Design review of a nanobody against a DUF6809 family protein

The nanobody covered a stretch of loop and short helix near the target's N-terminus, along with neighbouring helices that presented aromatic, aliphatic and acidic side chains. The target was a DUF6809 family protein from Pseudoflavonifractor capillosus.

Target sequence: MDTIIKMLFDNGDSSYFADTLSPEYQTAAEKLNPYLTRIKQELGSSFFESLYDALLELNDIENFYFFQKGVKIGGNLLLEIVDYPSKD

Starting nanobody: QVQLQESGGGLVQPGGSLRLSCIASGRTDSIQEMGWFRQVPGKERTFVSGIRWDNDRTYYVNSVKGRFTISRDRAKNTVYLQMNSLKPEDTAVYYCAALERLTRIVYWGQGTQVTVSS

All structures were predicted, and every verdict on binding was computed from them rather than measured. Numbering runs sequentially along each chain, not by an antibody scheme, and residues belong to the binder unless marked as the target's. Each variant was made from the incumbent, the best design up to that point.

1. G35V+L99R changed a CDR1 glycine that grazed target F17 and a CDR3 leucine that lay against target Y16 and F17. Compared with the incumbent, the pair was predicted to reduce affinity. No reliable pose emerged. Added bulk or charge may have been hard to fit beside these rings.

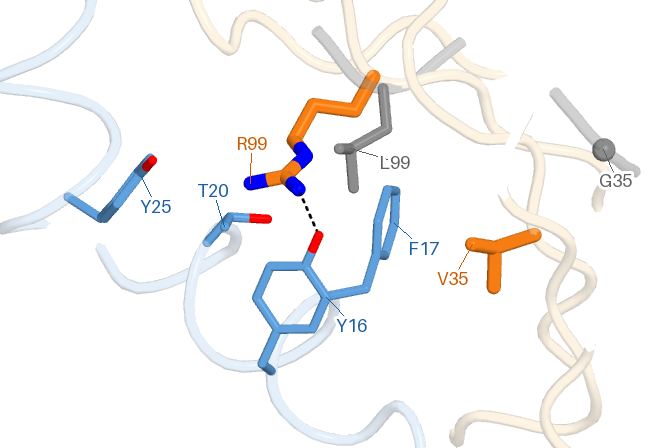
L99R and G35V near target Y16 and F17, with old side chains in gray, new ones in orange and target residues in blue. Throughout, dashed lines are the polar contacts of just the one model drawn; the text follows the consensus of the predictions, so the two can differ.

2. R52M+R104M replaced two arginines: R52 in CDR2 hydrogen-bonded to target Y16, while R104 in CDR3 formed a salt bridge with target D19 and touched target L21 and Y25. Predicted binding was reduced. The pose was uncertain, but methionine could plausibly have kept only the nonpolar contacts.

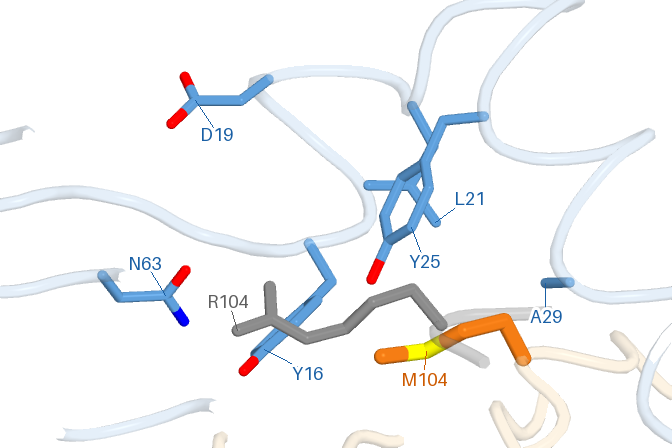
R104M near target D19, L21 and Y25.

3. R52I+A97K altered the arginine on target Y16 and a CDR3 alanine on target F17. The modelled complex seemed more loosely bound. The binder could not be placed reliably; either a lost hydrogen bond or a lysine crowding the phenylalanine could have been responsible.

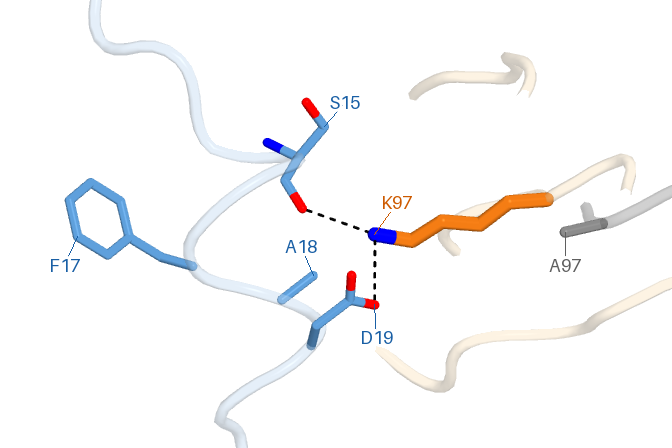
A97K near target S15, F17 and D19.

4. R52N+L102F shortened the same arginine and enlarged a CDR3 leucine nestled among target Y52, L55 and L56. The variant performed worse than the incumbent in prediction. Without a dependable pose, a poorly fitting ring could not be distinguished from lost reach toward target Y16.

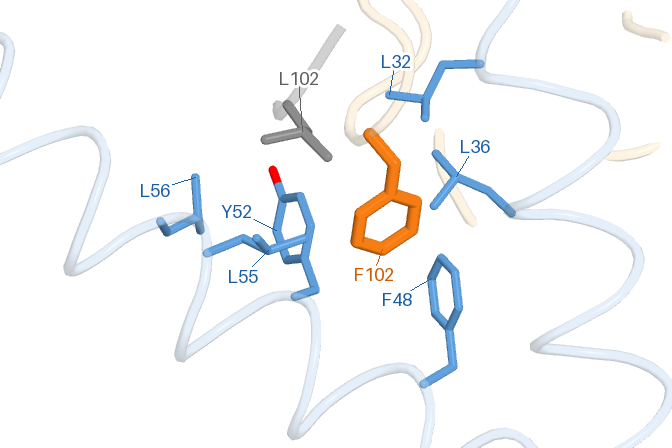
L102F near target Y52, L55 and L56.

5. Q32V+R57H exchanged a CDR1 glutamine resting on target Y16 and a CDR2 arginine salt-bridged to target D13. The change was computed to be about affinity-neutral, and the incumbent stayed. V32 still met target Y16, H57 hydrogen-bonded to target D13, and R52 and D54 gained hydrogen bonds, which may have offset the missing salt bridge.

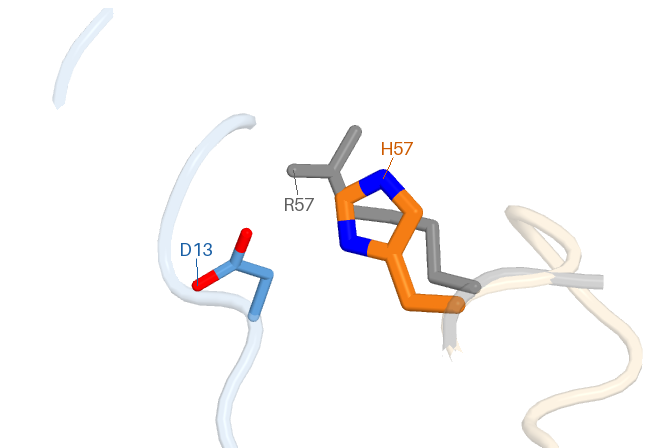
R57H beside target D13.

6. R52K+R57Y+L99V changed the arginines that engaged target Y16 and D13, plus the leucine on target Y16 and F17. The swaps were predicted to roughly preserve affinity and were not carried forward. K52 stayed on target Y16 and bonded to the backbone of target S14, while V99 kept target F17. Y57 made no lasting contact and R104 lost target D19, suggesting that neither salt bridge was essential.

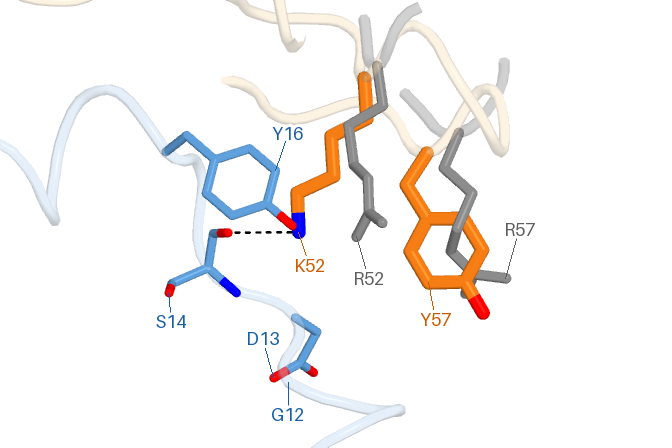
R52K and R57Y near target D13, S14 and Y16.

7. R57K+L99M+R101L revisited the partners of target D13, Y16 and F17 and replaced a CDR3 arginine lying along target L56. Computed binding was reduced. No trustworthy pose resulted, so the cause stayed open, though R101L removed a positive charge near an acidic helix.

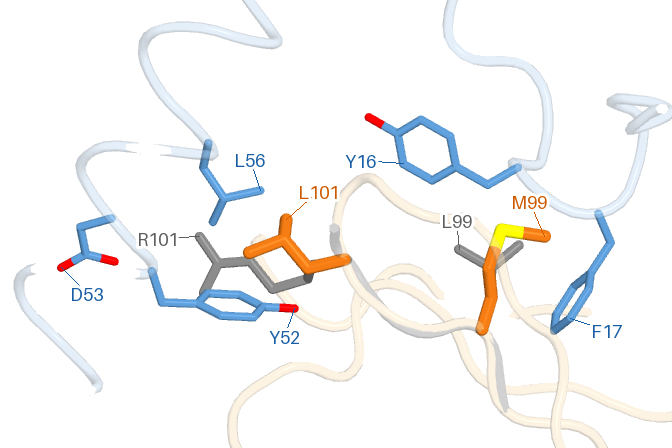
R101L and L99M near target Y16, F17 and L56, with the variant laid onto the earlier design's pose.

8. S30R+Q32L+L99V changed a CDR1 serine touching target Y52, the glutamine on target Y16 and the leucine on target Y16 and F17. The modelled complex seemed more tightly bound, and this variant became the incumbent. R30 kept target Y52 and added salt bridges to target E49 and D53; L32 met target Y16, and V99 met target F17 and T20. Elsewhere, R27 paired with target E49, while the bridges to target D13 and D19 lapsed. Matching the helix's negative charge was a likely benefit, although no swap was tested alone.

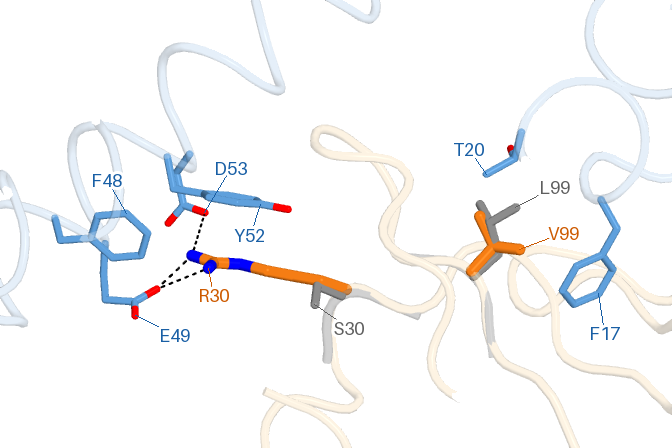
S30R and L99V near target F17, E49, Y52 and D53, with the old binder laid onto the new pose.

9. R52Y+Y59K replaced the arginine on target Y16 and a CDR2 tyrosine that covered target D13 to S15 and bonded to the backbone of target G12. The variant was predicted to perform far worse than the incumbent. Its placement was unresolved. Lysine may have been a poor substitute for a flat ring along this loop, or the new tyrosine may not have fitted.

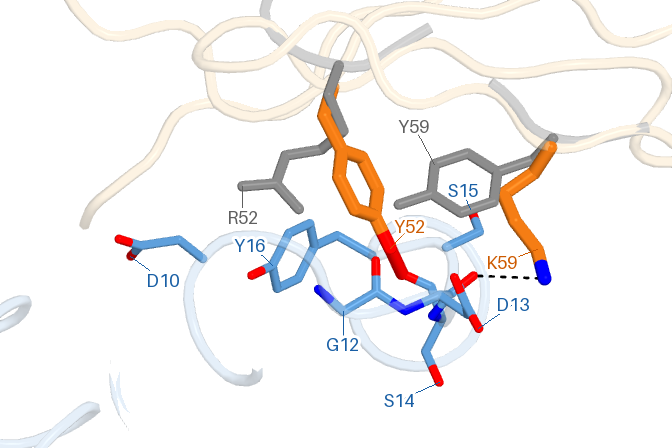
R52Y and Y59K near target G12 through Y16.

10. N55D+R101Y altered a CDR2 asparagine bonded to the backbone of target D10 and the arginine that now both touched target L56 and paired with target D60. The change was computed to be strongly affinity-reducing. No convincing pose was found, but both swaps made the binder more negative, which probably suited these acidic surroundings poorly.

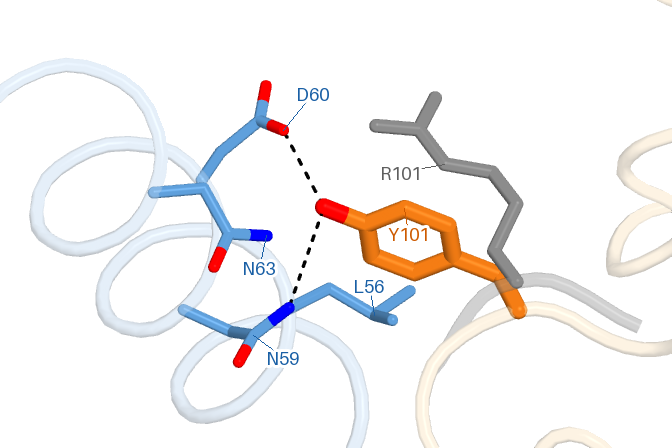
R101Y near target L56, N59 and D60.

11. D29G+A98D changed a CDR1 aspartate that no longer had a steady partner and a CDR3 alanine that only brushed target F17. The pair was predicted to enhance affinity greatly and was carried into the new incumbent. Neither new residue made much contact, but neighbouring T28 now hydrogen-bonded to target T37 and held target K40 through packing and a backbone hydrogen bond. Some contacts lapsed, including that of R27 with target E49. Glycine may have let CDR1 settle against the helix, though its share could not be separated from that of D98.

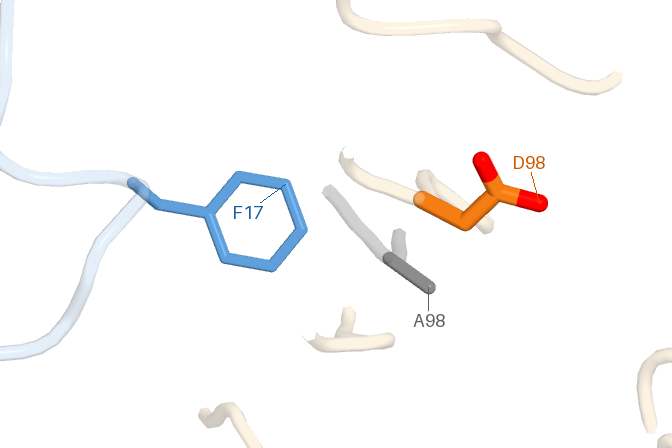
A98D beside target F17.

12. R27F+L32N replaced a CDR1 arginine that skimmed target K40 and the leucine on target Y16. Expected binding was reduced. F27 lay against target F48, E49 and Y52, and N32 still reached target Y16, but T28 lost target T37 and K40. The new aromatic contacts may have come at the cost of a better loop arrangement.

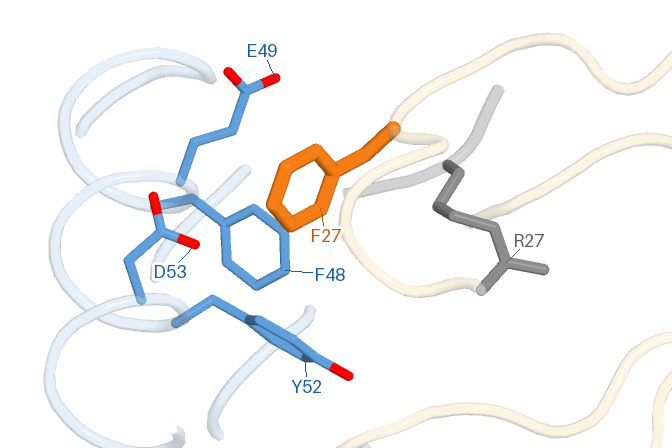
R27F near target F48, E49 and Y52, with the old binder laid onto the new pose.

13. E33L+R104W exchanged a CDR1 glutamate hydrogen-bonded to target S15 and the backbone of target Y16, and an arginine now resting on target Y16. The modelled complex seemed far more loosely bound. W104 found target Y25, Q26 and N63, but L33 had no stable partner and CDR2 lost contacts with target D13, S15 and Y16. The glutamate's hydrogen bonds had probably helped hold that region in place.

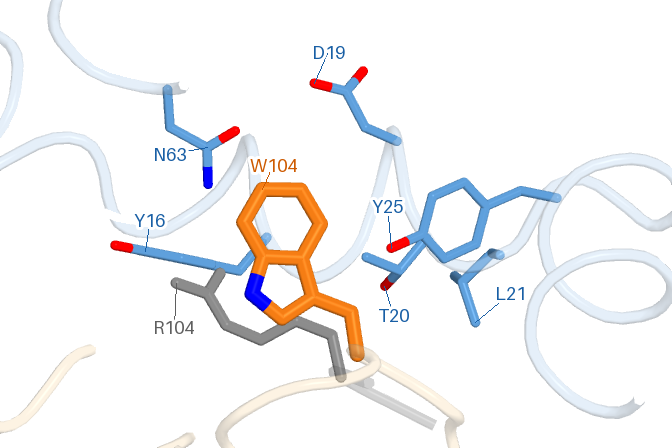
R104W near target Y16, Y25 and N63.

14. G35N+R104I changed the glycine at the edge of target F17 and the arginine on target Y16. In prediction, the variant performed far worse than the incumbent. It had no well-defined pose. As in the first two variants, crowding at binder position 35 or loss of the long arginine offered possible explanations.

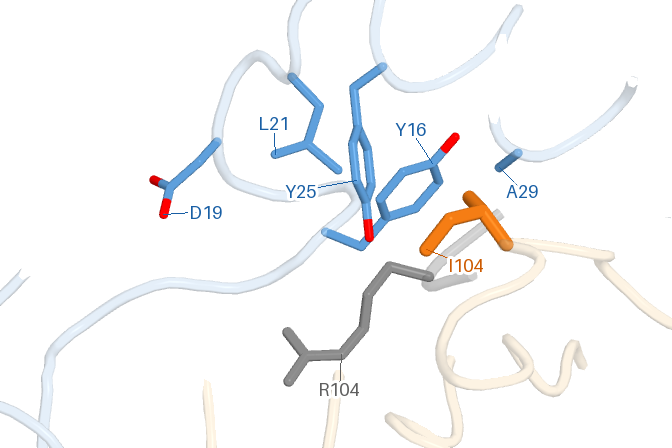
R104I near target Y16, L21 and Y25.

15. E33F+R52K+D98R altered the glutamate bonded to target S15 and Y16, the arginine on target Y16 and the aspartate that grazed target F17. The change was computed to be strongly affinity-reducing. F33 and R98 found no steady partners, K52 scarcely reached target D10, and A97 left target F17. Since R52K had been tolerated in variant 6, the lost hydrogen bonds or the charge reversal seemed likelier causes.

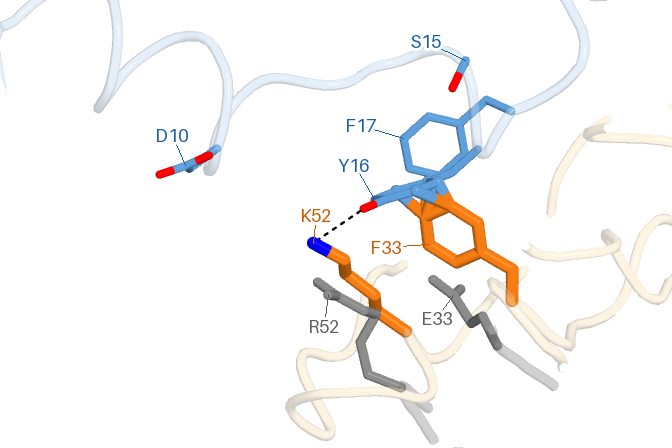
E33F and R52K near target D10, S15, Y16 and F17.

16. R27G+R30I removed one arginine that only skimmed target K40 and another that engaged target E49, Y52 and D53. Compared with the incumbent, the pair was predicted to reduce affinity sharply. The pose was unreliable, but isoleucine could not have kept the salt bridges, and another glycine may have made CDR1 too flexible.

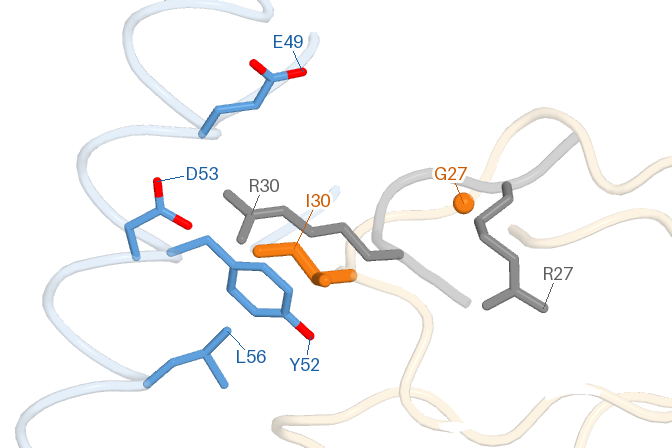
R30I and R27G near target E49, Y52 and D53.

17. D98L+I105S changed the aspartate near target F17 and a CDR3 isoleucine seated on target A29 and E30. Predicted binding was greatly reduced. L98 remained marginal and S105 hydrogen-bonded to target N33, while T28 lost target T37 and K40. Serine probably covered the helix less well; direct contacts did not explain any role for D98.

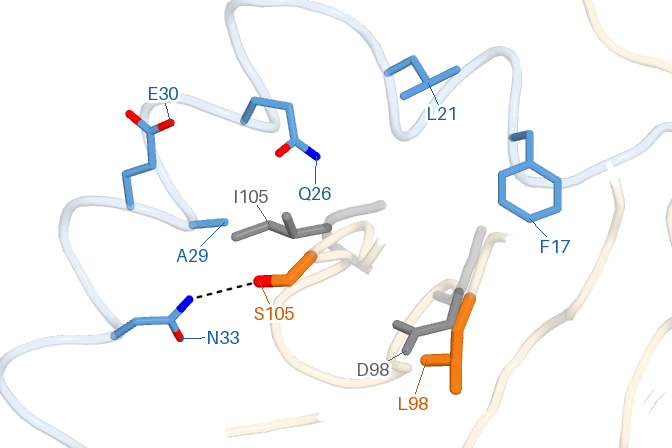
I105S and D98L near target F17, A29, E30 and N33.

18. I105L+V106K exchanged the isoleucine on target A29 and E30 and the adjacent valine on target F17. The modelled complex seemed more tightly bound, and the variant became the incumbent. L105 kept both contacts and added target Q26. K106 still lay against target F17 and hydrogen-bonded to the backbone of target F17 and D19. Leucine's shape may have fitted the helix better, while lysine offered a nonpolar stem with a polar tip; either or both could have helped.

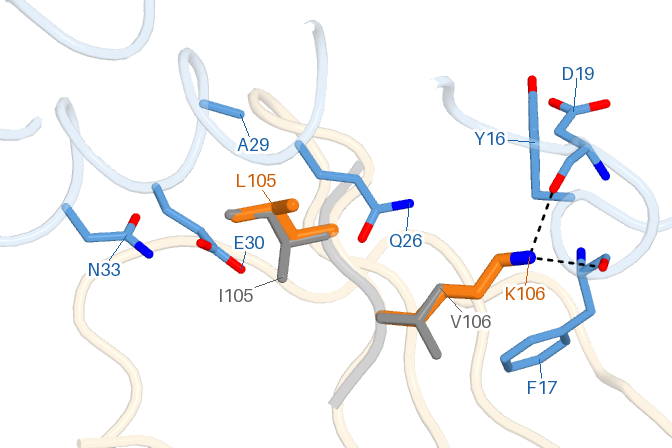
I105L and V106K near target F17, D19, Q26, A29 and E30.

19. R30V+E100Y replaced the arginine bridging target E49 and D53 and a CDR3 glutamate hydrogen-bonded to target Y52. The variant was predicted to perform far worse than the incumbent. V30 moved against target K40, T28 lost target T37 and K40, and Y100 only brushed target N33 and Y52. Losing the polar anchors on this helix probably let CDR1 slip.

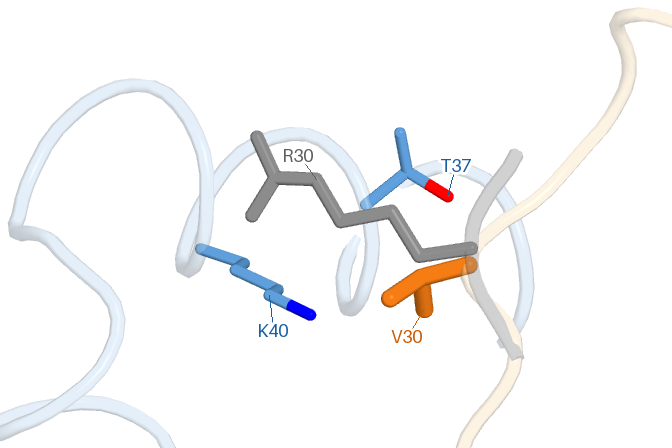
R30V near target T37 and K40, with the old binder laid onto the new pose.

The best design overall was variant 18, carrying D29G+S30R+Q32L+A98D+L99V+I105L+V106K. It was predicted to bind far better than the starting nanobody, and its interface was modelled with confidence.

Final nanobody: QVQLQESGGGLVQPGGSLRLSCIASGRTGRILEMGWFRQVPGKERTFVSGIRWDNDRTYYVNSVKGRFTISRDRAKNTVYLQMNSLKPEDTAVYYCADVERLTRLKYWGQGTQVTVSS

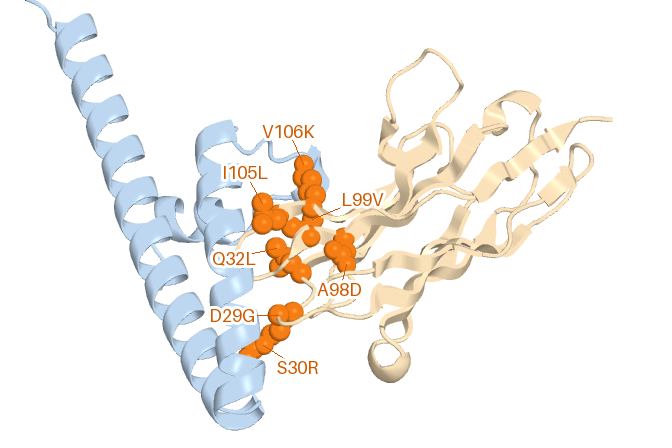
The whole final complex, with the target in pale blue, the binder in pale orange and side chains that differ from the start as orange spheres.

Around target S15, Y16 and F17, the predictions favored a close-fitting nonpolar surround held by hydrogen bonds. L32, A97, V99 and framework F37 and F47 covered the rings, Y59 lay along the loop, and E33, R52 and K106 bonded to target backbone. The best designs kept glycine at binder position 35 and long basic side chains at 52 and 104, whereas salt bridges to target D13 and D19 appeared dispensable.

Along the helices, the predictions favored arginines at binder positions 30 and 101, facing target E49, D53 and D60. They also favored aliphatic side chains at binder positions 102 and 105, a hydrogen-bonding glutamate at 100, and the G29 and D98 pairing, with which T28 reached target T37 and K40.

They disfavored variants with hydrophobic replacements for R30, E33 or R101, uncharged replacements for R52 or R104, larger residues at binder position 35, or long basic ones at 97 to 99. New contacts gained while T28 lost its hold never made up the difference. Because every variant combined swaps, these preferences for single positions remained inferences.